The starting design was a helical minibinder of 100 residues that could not be placed reliably on its target, the protein with UniProt accession Q9ZU90. All structures and effects described here came from computational prediction, and none was measured.

Target sequence: MKTELEEEEEEEWRSVHEVLLIVLPYLHSLFELLSMIRVSRSLRDAIRDETALWTKLVIEPPLSSRLTDDILSEFSSKSAGKLKTLILRQCLMVTNKGLRRVVDANPLITKIIVPGCSGLTPEGIMECVESLSKNNHKLETLHINGVNGFTKQHLSALYTYLSSEGTIDLEVCPKCDEVRMIPSCSRESCNQKQRKCRGCWLCIPRCAECAVCLVGSDTESQEAACGNDDVLCLECWLVLPKCRFCNKPYCTNHSSRRHEIAITDAASRPSFECEACYYRAGTNPYEVDYQI

Starting binder sequence: TDQERINDYMQEANELQDEGNYELAVLMFFLAIFISREHNDKTMVAQIYNRLATLMSQMGNHELAIWWYRFALDVATELGDQETIQDVRDELERIKSQHE

The two are predicted to dock like this:
């Protein structure tokens, strides 16, 4: 028979469900959830049965590249209509129809965060937001950067559906008068209102990694491997890992595009090949005998 | 302090992993990683990613292990942490040899 002290110690450290409840508020992404599900049937069953877990759905790389409208509907159905926060990062296969299904099934959504979901359109976003408003419901957060084609009229209409303190991550760029995301600049001189670097990514050259502006006589830009003429400040360029062939780095957001070079002996340093160099070679120049 | 909490969670997770209590070990690693992320402690984040990958590999889930190792490698490379980079490469090679 165990003593009361031994029983208290076992209860403190051995209740998987109690620890899971402590962990739940801090889960960041679906990938973390899927990892826990694959540990044991007990953990899978506890996660499946915990409805509070499913009020927030976060899908981001690497899983975002596999997310279709049907898969999105399957995962969102686990909330049983109680979903409040939907975060889809770079979910290129999600369409207006898929987003609309989730919104229609989840009238309590207050946060829609869909950066880089290029399969969505302004009209699709408007329909989703209008659908939510029909239930006397006010959206608190709408992050739609990466959805092309928003106009001032769209932006004005969207604000009528938000709560009084609601936010949209787009605004009218003071330089080009287009609806764009306007990044914050962390340079001290810009924070003190002594620089006029307020503008979108197209109007103000910025570091793709840290978003500091690259205007002014003392700033130099460095070419990134990311494409689309992305540039980096010298500080970020110096610390970011470089392609073995062209010596250009990916920014952190594009680091998944690295082609890892096979490690065939323990003395080899880790390195990668960027997409441009990988496809330009025609053959893998690092392919050697894989036998050790 | 939060640093002491991280260290305690990591020590407990390692002990639970050695005992084969993978359920609690994973949860302790996640507790450590959430605090580490809030403090922007990228060195600790890379270490925890590496430990999660090792745990997934021990359980035979090599797909998830490779993804956690890739996350660890990304952070360690950003930091220039050659020791962690080498540890991750060693573990990836071990997975290849066991899978073949």
């Amino acid at each position: 028979m165990k003593t009361e002290l031994e029983e208290e110690e076992e209860e403190e450290w051995r209740s998987v469900h109690e620890v899971l409840l402590i962990v739940l508020p801090y889960l960041h992404s679906l990938f973390e959830l899927l990892s826990m599900i694959r540990v044991s049937r007990s953990l899978r069953d506890a996660i499946r049965d915990e409805t509070a877990l499913w009020t927030k759905l976060v899908i981001e790389p690497p899983l975002s590249s596999r997310l279709t409208d049907d898969i999105l509907s399957e995962f969102s159905s686990k909330s049983a209509g109680k979903l409040k926060t939907l975060i889809l990062r770079q979910c290129l296969m999600v369409t207006n129809k898929g987003l609309r299904r989730v919104v229609d099934a989840n009238p309590l959504i207050t946060k829609i965060i869909v950066p880089g979901c290029s399969g969505l359109t302004p009209e699709g976003i408007m329909e989703c937001v209008e659908s939510l408003s029909k239930n006397n419901h006010k959206l608190e957060t709408l992050h739609i950067n990466g959805v092309n084609g928003f106009t001032k009229q769209h932006l004005s209409a969207l604000y009528t559906y938000l709560s009084s303190e609601g936010t949209i991550d787009l605004e009218v760029c003071p330089k080009c008068d287009e609806v764009r995301m306007i990044p914050s600049c962390s340079r001290e001189s810009c924070n003190q209102k002594q620089r006029k670097c307020r503008g979108c990514w197209l109007c103000i050259p910025r570091c793709a990694e840290c978003a500091v502006c690259l205007v002014g006589s003392d700033t130099e830009s460095q070419e990134a491997a990311c494409g689309n003429d992305d540039v980096l400040c010298l500080e970020c360029w110096l610390v970011l890992p470089k392609c073995r062939f062209c010596n250009k780095p990916y920014c952190t957001n594009h680091s998944s595009r690295r082609h890892e070079i096979a490690i065939t002996d323990a003395a080899s340093r880790p390195s990668f090949e960027c997409e441009a160099c990988y496809y330009r070679a025609g053959t893998n120049p690092y392919e050697v005998d894989y036998q050790i | 302090t939060d640093q002491e909490r991280i260290n305690d969670y990591m020590q407990e997770a390692n002990e639970l992993q050695d005992e084969g209590n993978y359920e609690l070990a994973v949860l302790m690693f996640f507790l450590a990683i959430f605090i580490s992320r809030e403090h922007n402690d990228k060195t600790m984040v890379a270490q925890i990613y590496n430990r999660l990958a090792t745990l997934m590999s021990q359980m035979g889930n090599h797909e998830l292990a490779i993804w956690w190792y890739r996350f660890a490698l990304d952070v360690a490379t950003e930091l220039g942490d050659q020791e962690t980079i080498q540890d991750v490469r060693d573990e990836l090679e071990r997975i290849k040899s066991q899978h073949e």

Each variant was made from, and compared with, the best design so far, termed the template. All substitutions were in the binder.

## Variant 1: Met56Phe

Met56Phe seemed to enhance predicted affinity greatly. The binder now adopted a defined pose, with Phe56 in helix 3 resting against target Ser35 and Val39. A rigid aromatic ring may have covered this helical surface better than the flexible methionine, helping to seat the binder. This variant became the template.

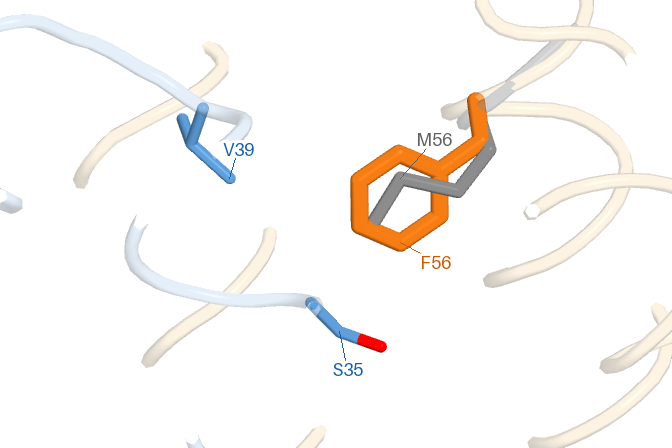
Met56Phe, with the old binder laid onto the new pose, showing the old side chain in gray, the new one in orange and target Ser35 and Val39 in blue. These views use one predicted model apiece and draw its polar contacts as dashes; the text goes by what most predictions agree on, which may be fewer bonds.

## Variant 2: Leu79Tyr

The Leu79Tyr variant showed essentially unchanged predicted binding. Leu79 in helix 4 had only grazed target Pro270, and the tyrosine found no consistent partner, so its larger ring apparently added little. Binder Glu23 gained contact with target Val16, but the template was retained.

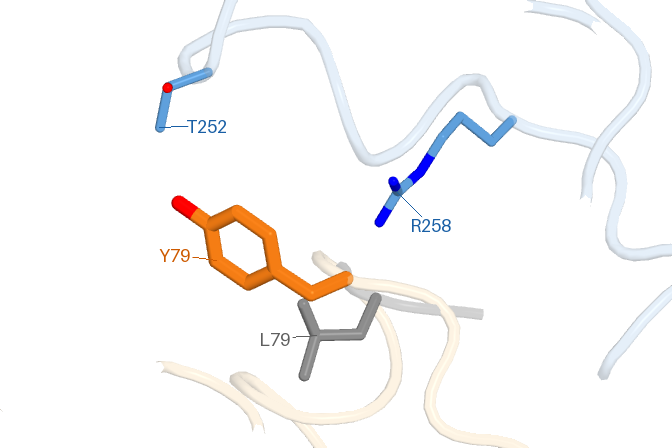
Leu79Tyr with target Thr252 and Arg258, the old binder superimposed on the new pose.

## Variant 3: Thr77Asp

Thr77Asp was predicted to be slightly affinity-enhancing. Thr77 in helix 4 had lain against target Arg258, whereas Asp77 formed a backbone hydrogen bond to it. The new carboxylate also lay near target Glu260, where repulsion may have limited the benefit. Binder Glu23 again met target Val16. This variant became the template.

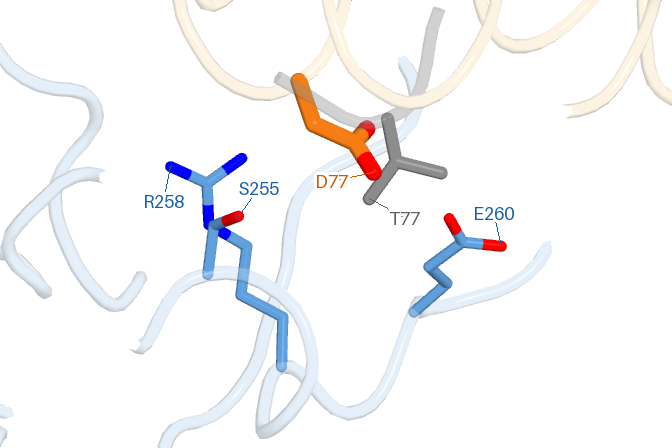
Thr77Asp with target Ser255, Arg258 and Glu260.

## Variant 4: Asp77Thr and Asp81Asn

Where Asp77Thr and Asp81Asn were made, modelled affinity was preserved. Thr77 kept the backbone hydrogen bond to target Arg258 and replaced the charge conflict with target Glu260 by packing and a hydrogen bond. Loop residue 81, previously without a stable contact, only brushed target Pro270. Binder Phe30 and Leu31 gained packing while Glu23 and Leu24 lost it, so the changes may have cancelled. Neither substitution was kept.

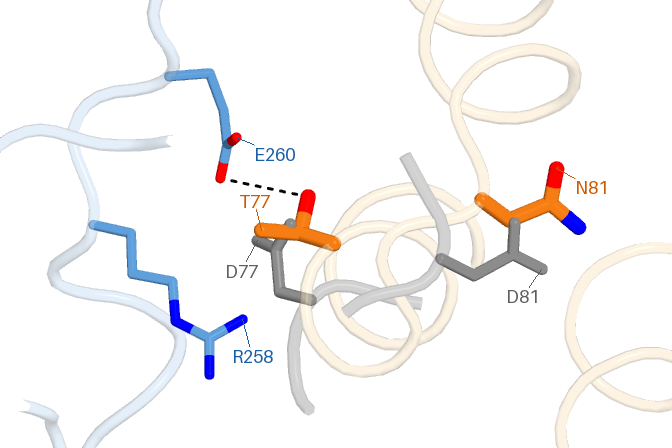
Asp77Thr and Asp81Asn with target Arg258 and Glu260.

## Variant 5: Asp77Thr and Gln82Ile

Asp77Thr with Gln82Ile registered as possibly neutral for predicted affinity. Gln82 in helix 5 had contacted target Arg269 and Pro270, and isoleucine extended this loop contact to Ile263 and Ser268. Thr77 retained the backbone hydrogen bond. However, binder Leu27 lost target Val23 and binder Phe71 lost target Phe31, perhaps offsetting the added packing. The template was unchanged.

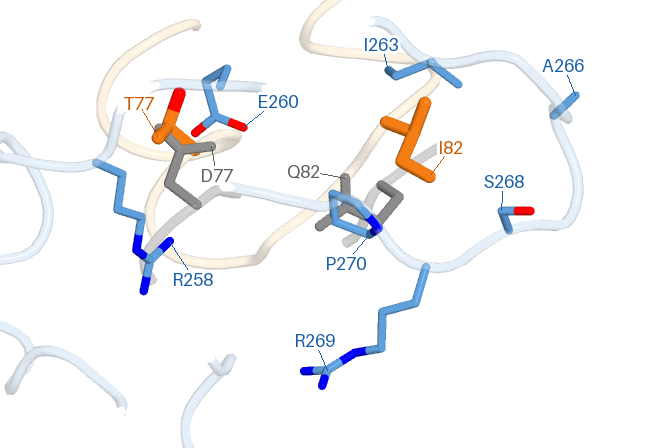
Gln82Ile and Asp77Thr with target Arg258, Glu260, Ile263, Ser268, Arg269 and Pro270.

## Variant 6: Glu38Tyr and Asp77Thr

Glu38Tyr with Asp77Thr seemed to leave computed affinity intact. Neither glutamate nor tyrosine at position 38 in helix 2 engaged the target consistently. Thr77 kept its backbone bond to target Arg258 and leaned on Ser255 and Ser256. Other helix 2 contacts were redistributed without evident benefit, and the variant was set aside.

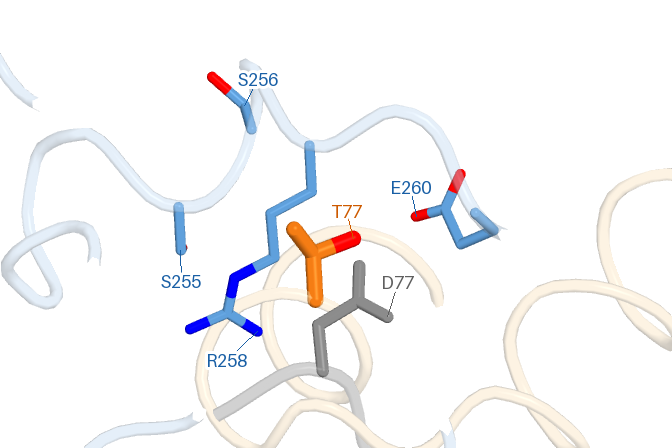
Asp77Thr with target Ser255, Ser256, Arg258 and Glu260.

## Variant 7: Phe71Trp and Asp77Thr

The variant carrying Phe71Trp and Asp77Thr showed about the same predicted binding. Trp71 in helix 4 covered target Phe31 and Pro62 as phenylalanine had, suggesting that either ring suited this nonpolar patch. Thr77 lost the backbone bond and made only glancing contact with target Pro241 and Arg258. The template was retained.

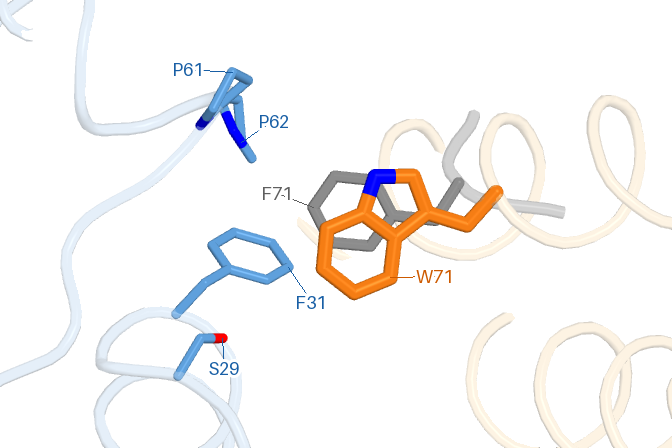
Phe71Trp with target Ser29, Phe31, Pro61 and Pro62.

## Variant 8: Phe30Met and Asp77Thr

Phe30Met with Asp77Thr was classed as affinity-neutral in the prediction. Met30 in helix 2 preserved the packing against target Glu32 and Met36, so a ring appeared dispensable there. Thr77 hydrogen-bonded to target Arg258 and Glu260. Binder Glu12 gained a salt bridge to target Arg14, while binder Leu24 and Leu27 lost hydrophobic contacts. Neither substitution was carried forward.

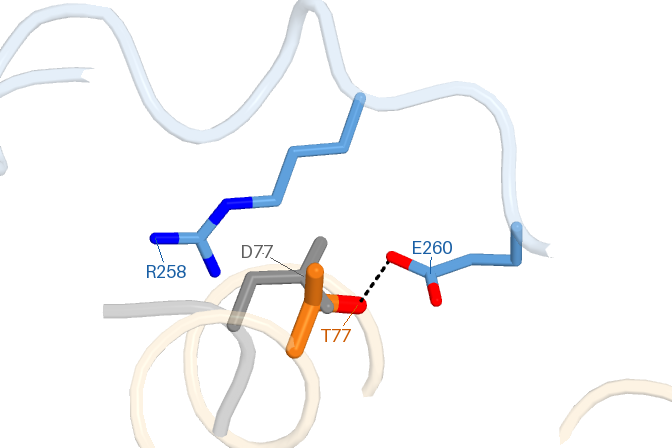
Asp77Thr with target Arg258 and Glu260.

## Variant 9: Glu38Arg and Asp77Thr

Where Glu38Arg and Asp77Thr were made, predicted affinity climbed slightly. Arg38, like the glutamate, had no stable target partner, and Thr77 gave up the backbone bond, merely skimming target Arg258. New packing joined binder Leu27, Phe30 and Leu64 to target Met36, Val23 and Ser35, respectively. Because this design differed from variant 1 only at position 38, arginine plausibly helped indirectly, perhaps through charge balance or helix positioning. It became the template, with both substitutions.

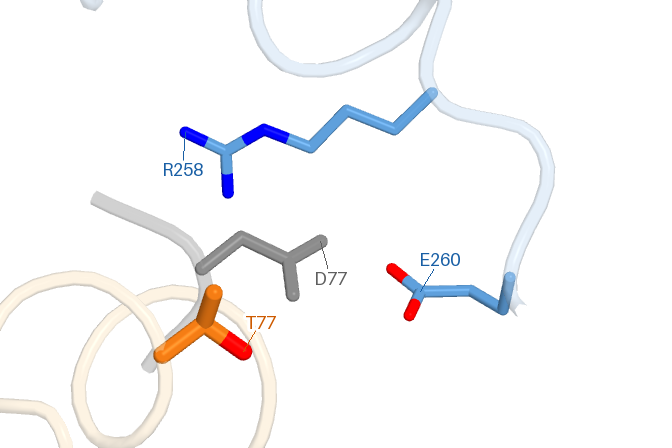
Asp77Thr alongside target Arg258 and Glu260.

## Variant 10: Trp67Tyr and Gln82Arg

Trp67Tyr with Gln82Arg was marked as possibly having no effect on modelled affinity. Tyr67 in helix 4 kept the tryptophan's contacts with target Phe31 and Pro62, again suggesting latitude in ring type. Arg82 stayed against target Pro270, reached Arg269 and hydrogen-bonded to the Ser268 backbone. Losses elsewhere, including the salt bridge from binder Glu63 to target Arg66, may have balanced these additions. The template was unchanged.

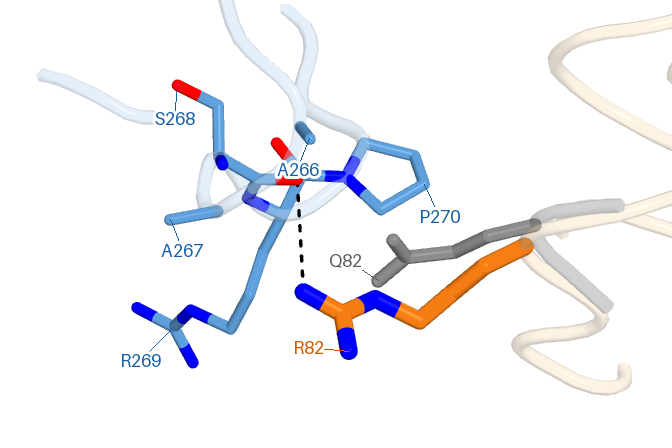
Gln82Arg with target residues Ala266 through Pro270.

## Variant 11: Asn14Lys and Arg38Glu

Asn14Lys with Arg38Glu seemed to diminish predicted affinity. Position 14 in helix 1 had no lasting target contact before or after, and Glu38 gained only a marginal one with target Tyr26. The pose nevertheless moved: binder Leu27 lost target Val23 and Met36, binder Phe30 also left Val23, and binder Arg70 approached the similarly charged target Arg66. Contacts at the substituted positions did not explain this movement. The variant was dropped.

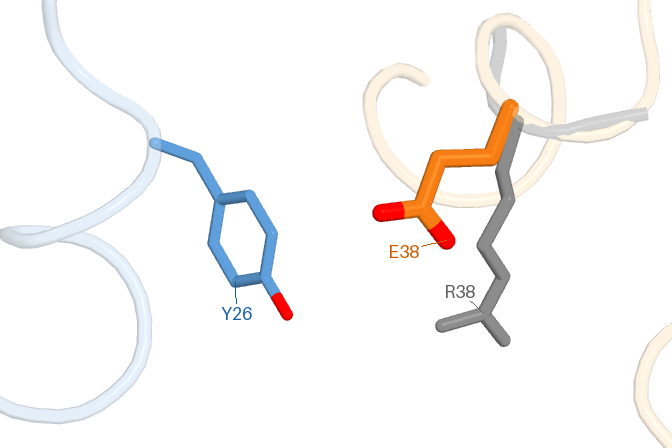
Arg38Glu with target Tyr26, the old binder superimposed on the new pose.

## Variant 12: Arg38Glu and Leu64Phe

The variant combining Arg38Glu and Leu64Phe showed little change in computed binding. Position 38 remained unengaged. Phe64 in helix 4 kept the leucine's contacts with target Phe31, Ser35 and Arg38 and added Leu34. The site apparently had room for a ring, although any benefit could have been masked by losing the binder's arginine. The template was retained.

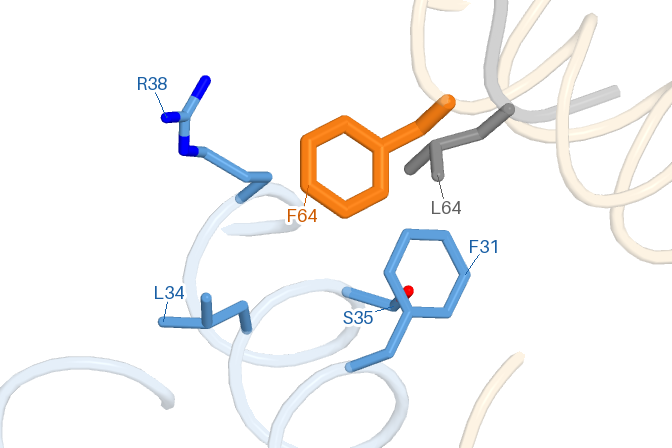
Leu64Phe with target Phe31, Leu34, Ser35 and Arg38.

## Variant 13: Arg38Glu and Asp74Tyr

Arg38Glu with Asp74Tyr was predicted to be affinity-reducing. Position 38 still had no partner, but Tyr74 in helix 4 reached target Pro61 and Pro62, which the aspartate had not engaged. The binder shifted, and its Leu27, Phe30 and Glu63 parted from target Met36, Val23 and Arg66, respectively. Accommodating the ring may have cost these contacts, although its effect was not isolated. Neither substitution was kept.

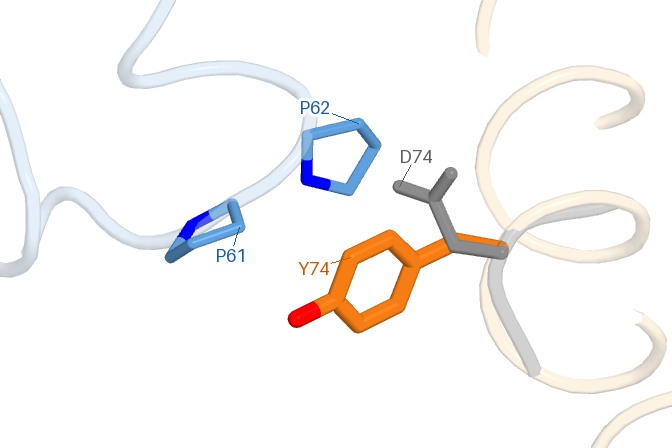
Asp74Tyr with target Pro61 and Pro62, the old binder superimposed on the new pose.

## Variant 14: Arg38Glu and Gln82Phe

Arg38Glu with Gln82Phe emerged as possibly neutral for predicted affinity. Phe82 lay against target Pro270 as glutamine had, suggesting that this loop offered a ring little more to cover. Position 38 again lacked a stable contact, and binder Leu27 lost target Met36. The template was unchanged.

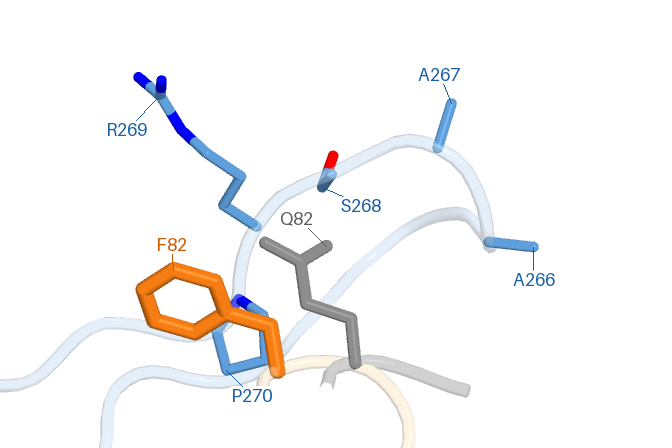
Gln82Phe with target residues Ala266 through Pro270.

## Final design and target preferences

The best design was variant 9, which differed from the start by Met56Phe and Glu38Arg, position 77 having returned to threonine. Its predicted binding was far better than that of the starting design, and its interface was modelled with moderate confidence.

Final binder sequence: TDQERINDYMQEANELQDEGNYELAVLMFFLAIFISRRHNDKTMVAQIYNRLATLFSQMGNHELAIWWYRFALDVATELGDQETIQDVRDELERIKSQHE

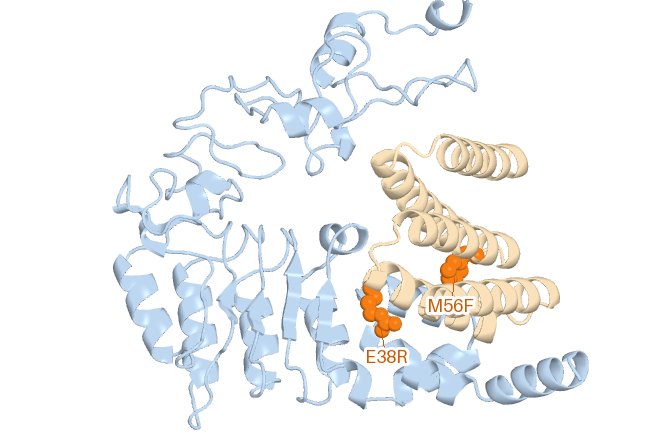
The final complex, with the target in pale blue, the binder in pale orange and the Glu38Arg and Met56Phe side chains as orange spheres.

The predictions favored a broad hydrophobic face against the target's helices. Its best-supported element was phenylalanine at binder position 56, against target Ser35 and Val39. Nonpolar binder residues 24, 26, 27, 28, 30, 31 and 34 covered a target surface including Val16, Val19, Val23, Tyr26, Met36 and Val39. Binder Leu64, Trp67, Trp68 and Phe71 gathered around target Phe31. Other large nonpolar or aromatic side chains were tolerated at binder positions 30, 64, 67 and 71.

Salt bridges linked binder Arg37, Glu63 and Arg89 to target Glu32, Arg66 and Glu260, respectively, although these binder positions were never varied. Arginine at binder position 38 and aspartate at 77 were each mildly favored in separate designs, whereas variants at 79, 81 and 82 brought no net gain. The predictions disfavored Asn14Lys and Asp74Tyr, each tested only with Arg38Glu, suggesting that changes which pull helix 2 away from target Val23 and Met36 were best avoided, even when they added contacts elsewhere.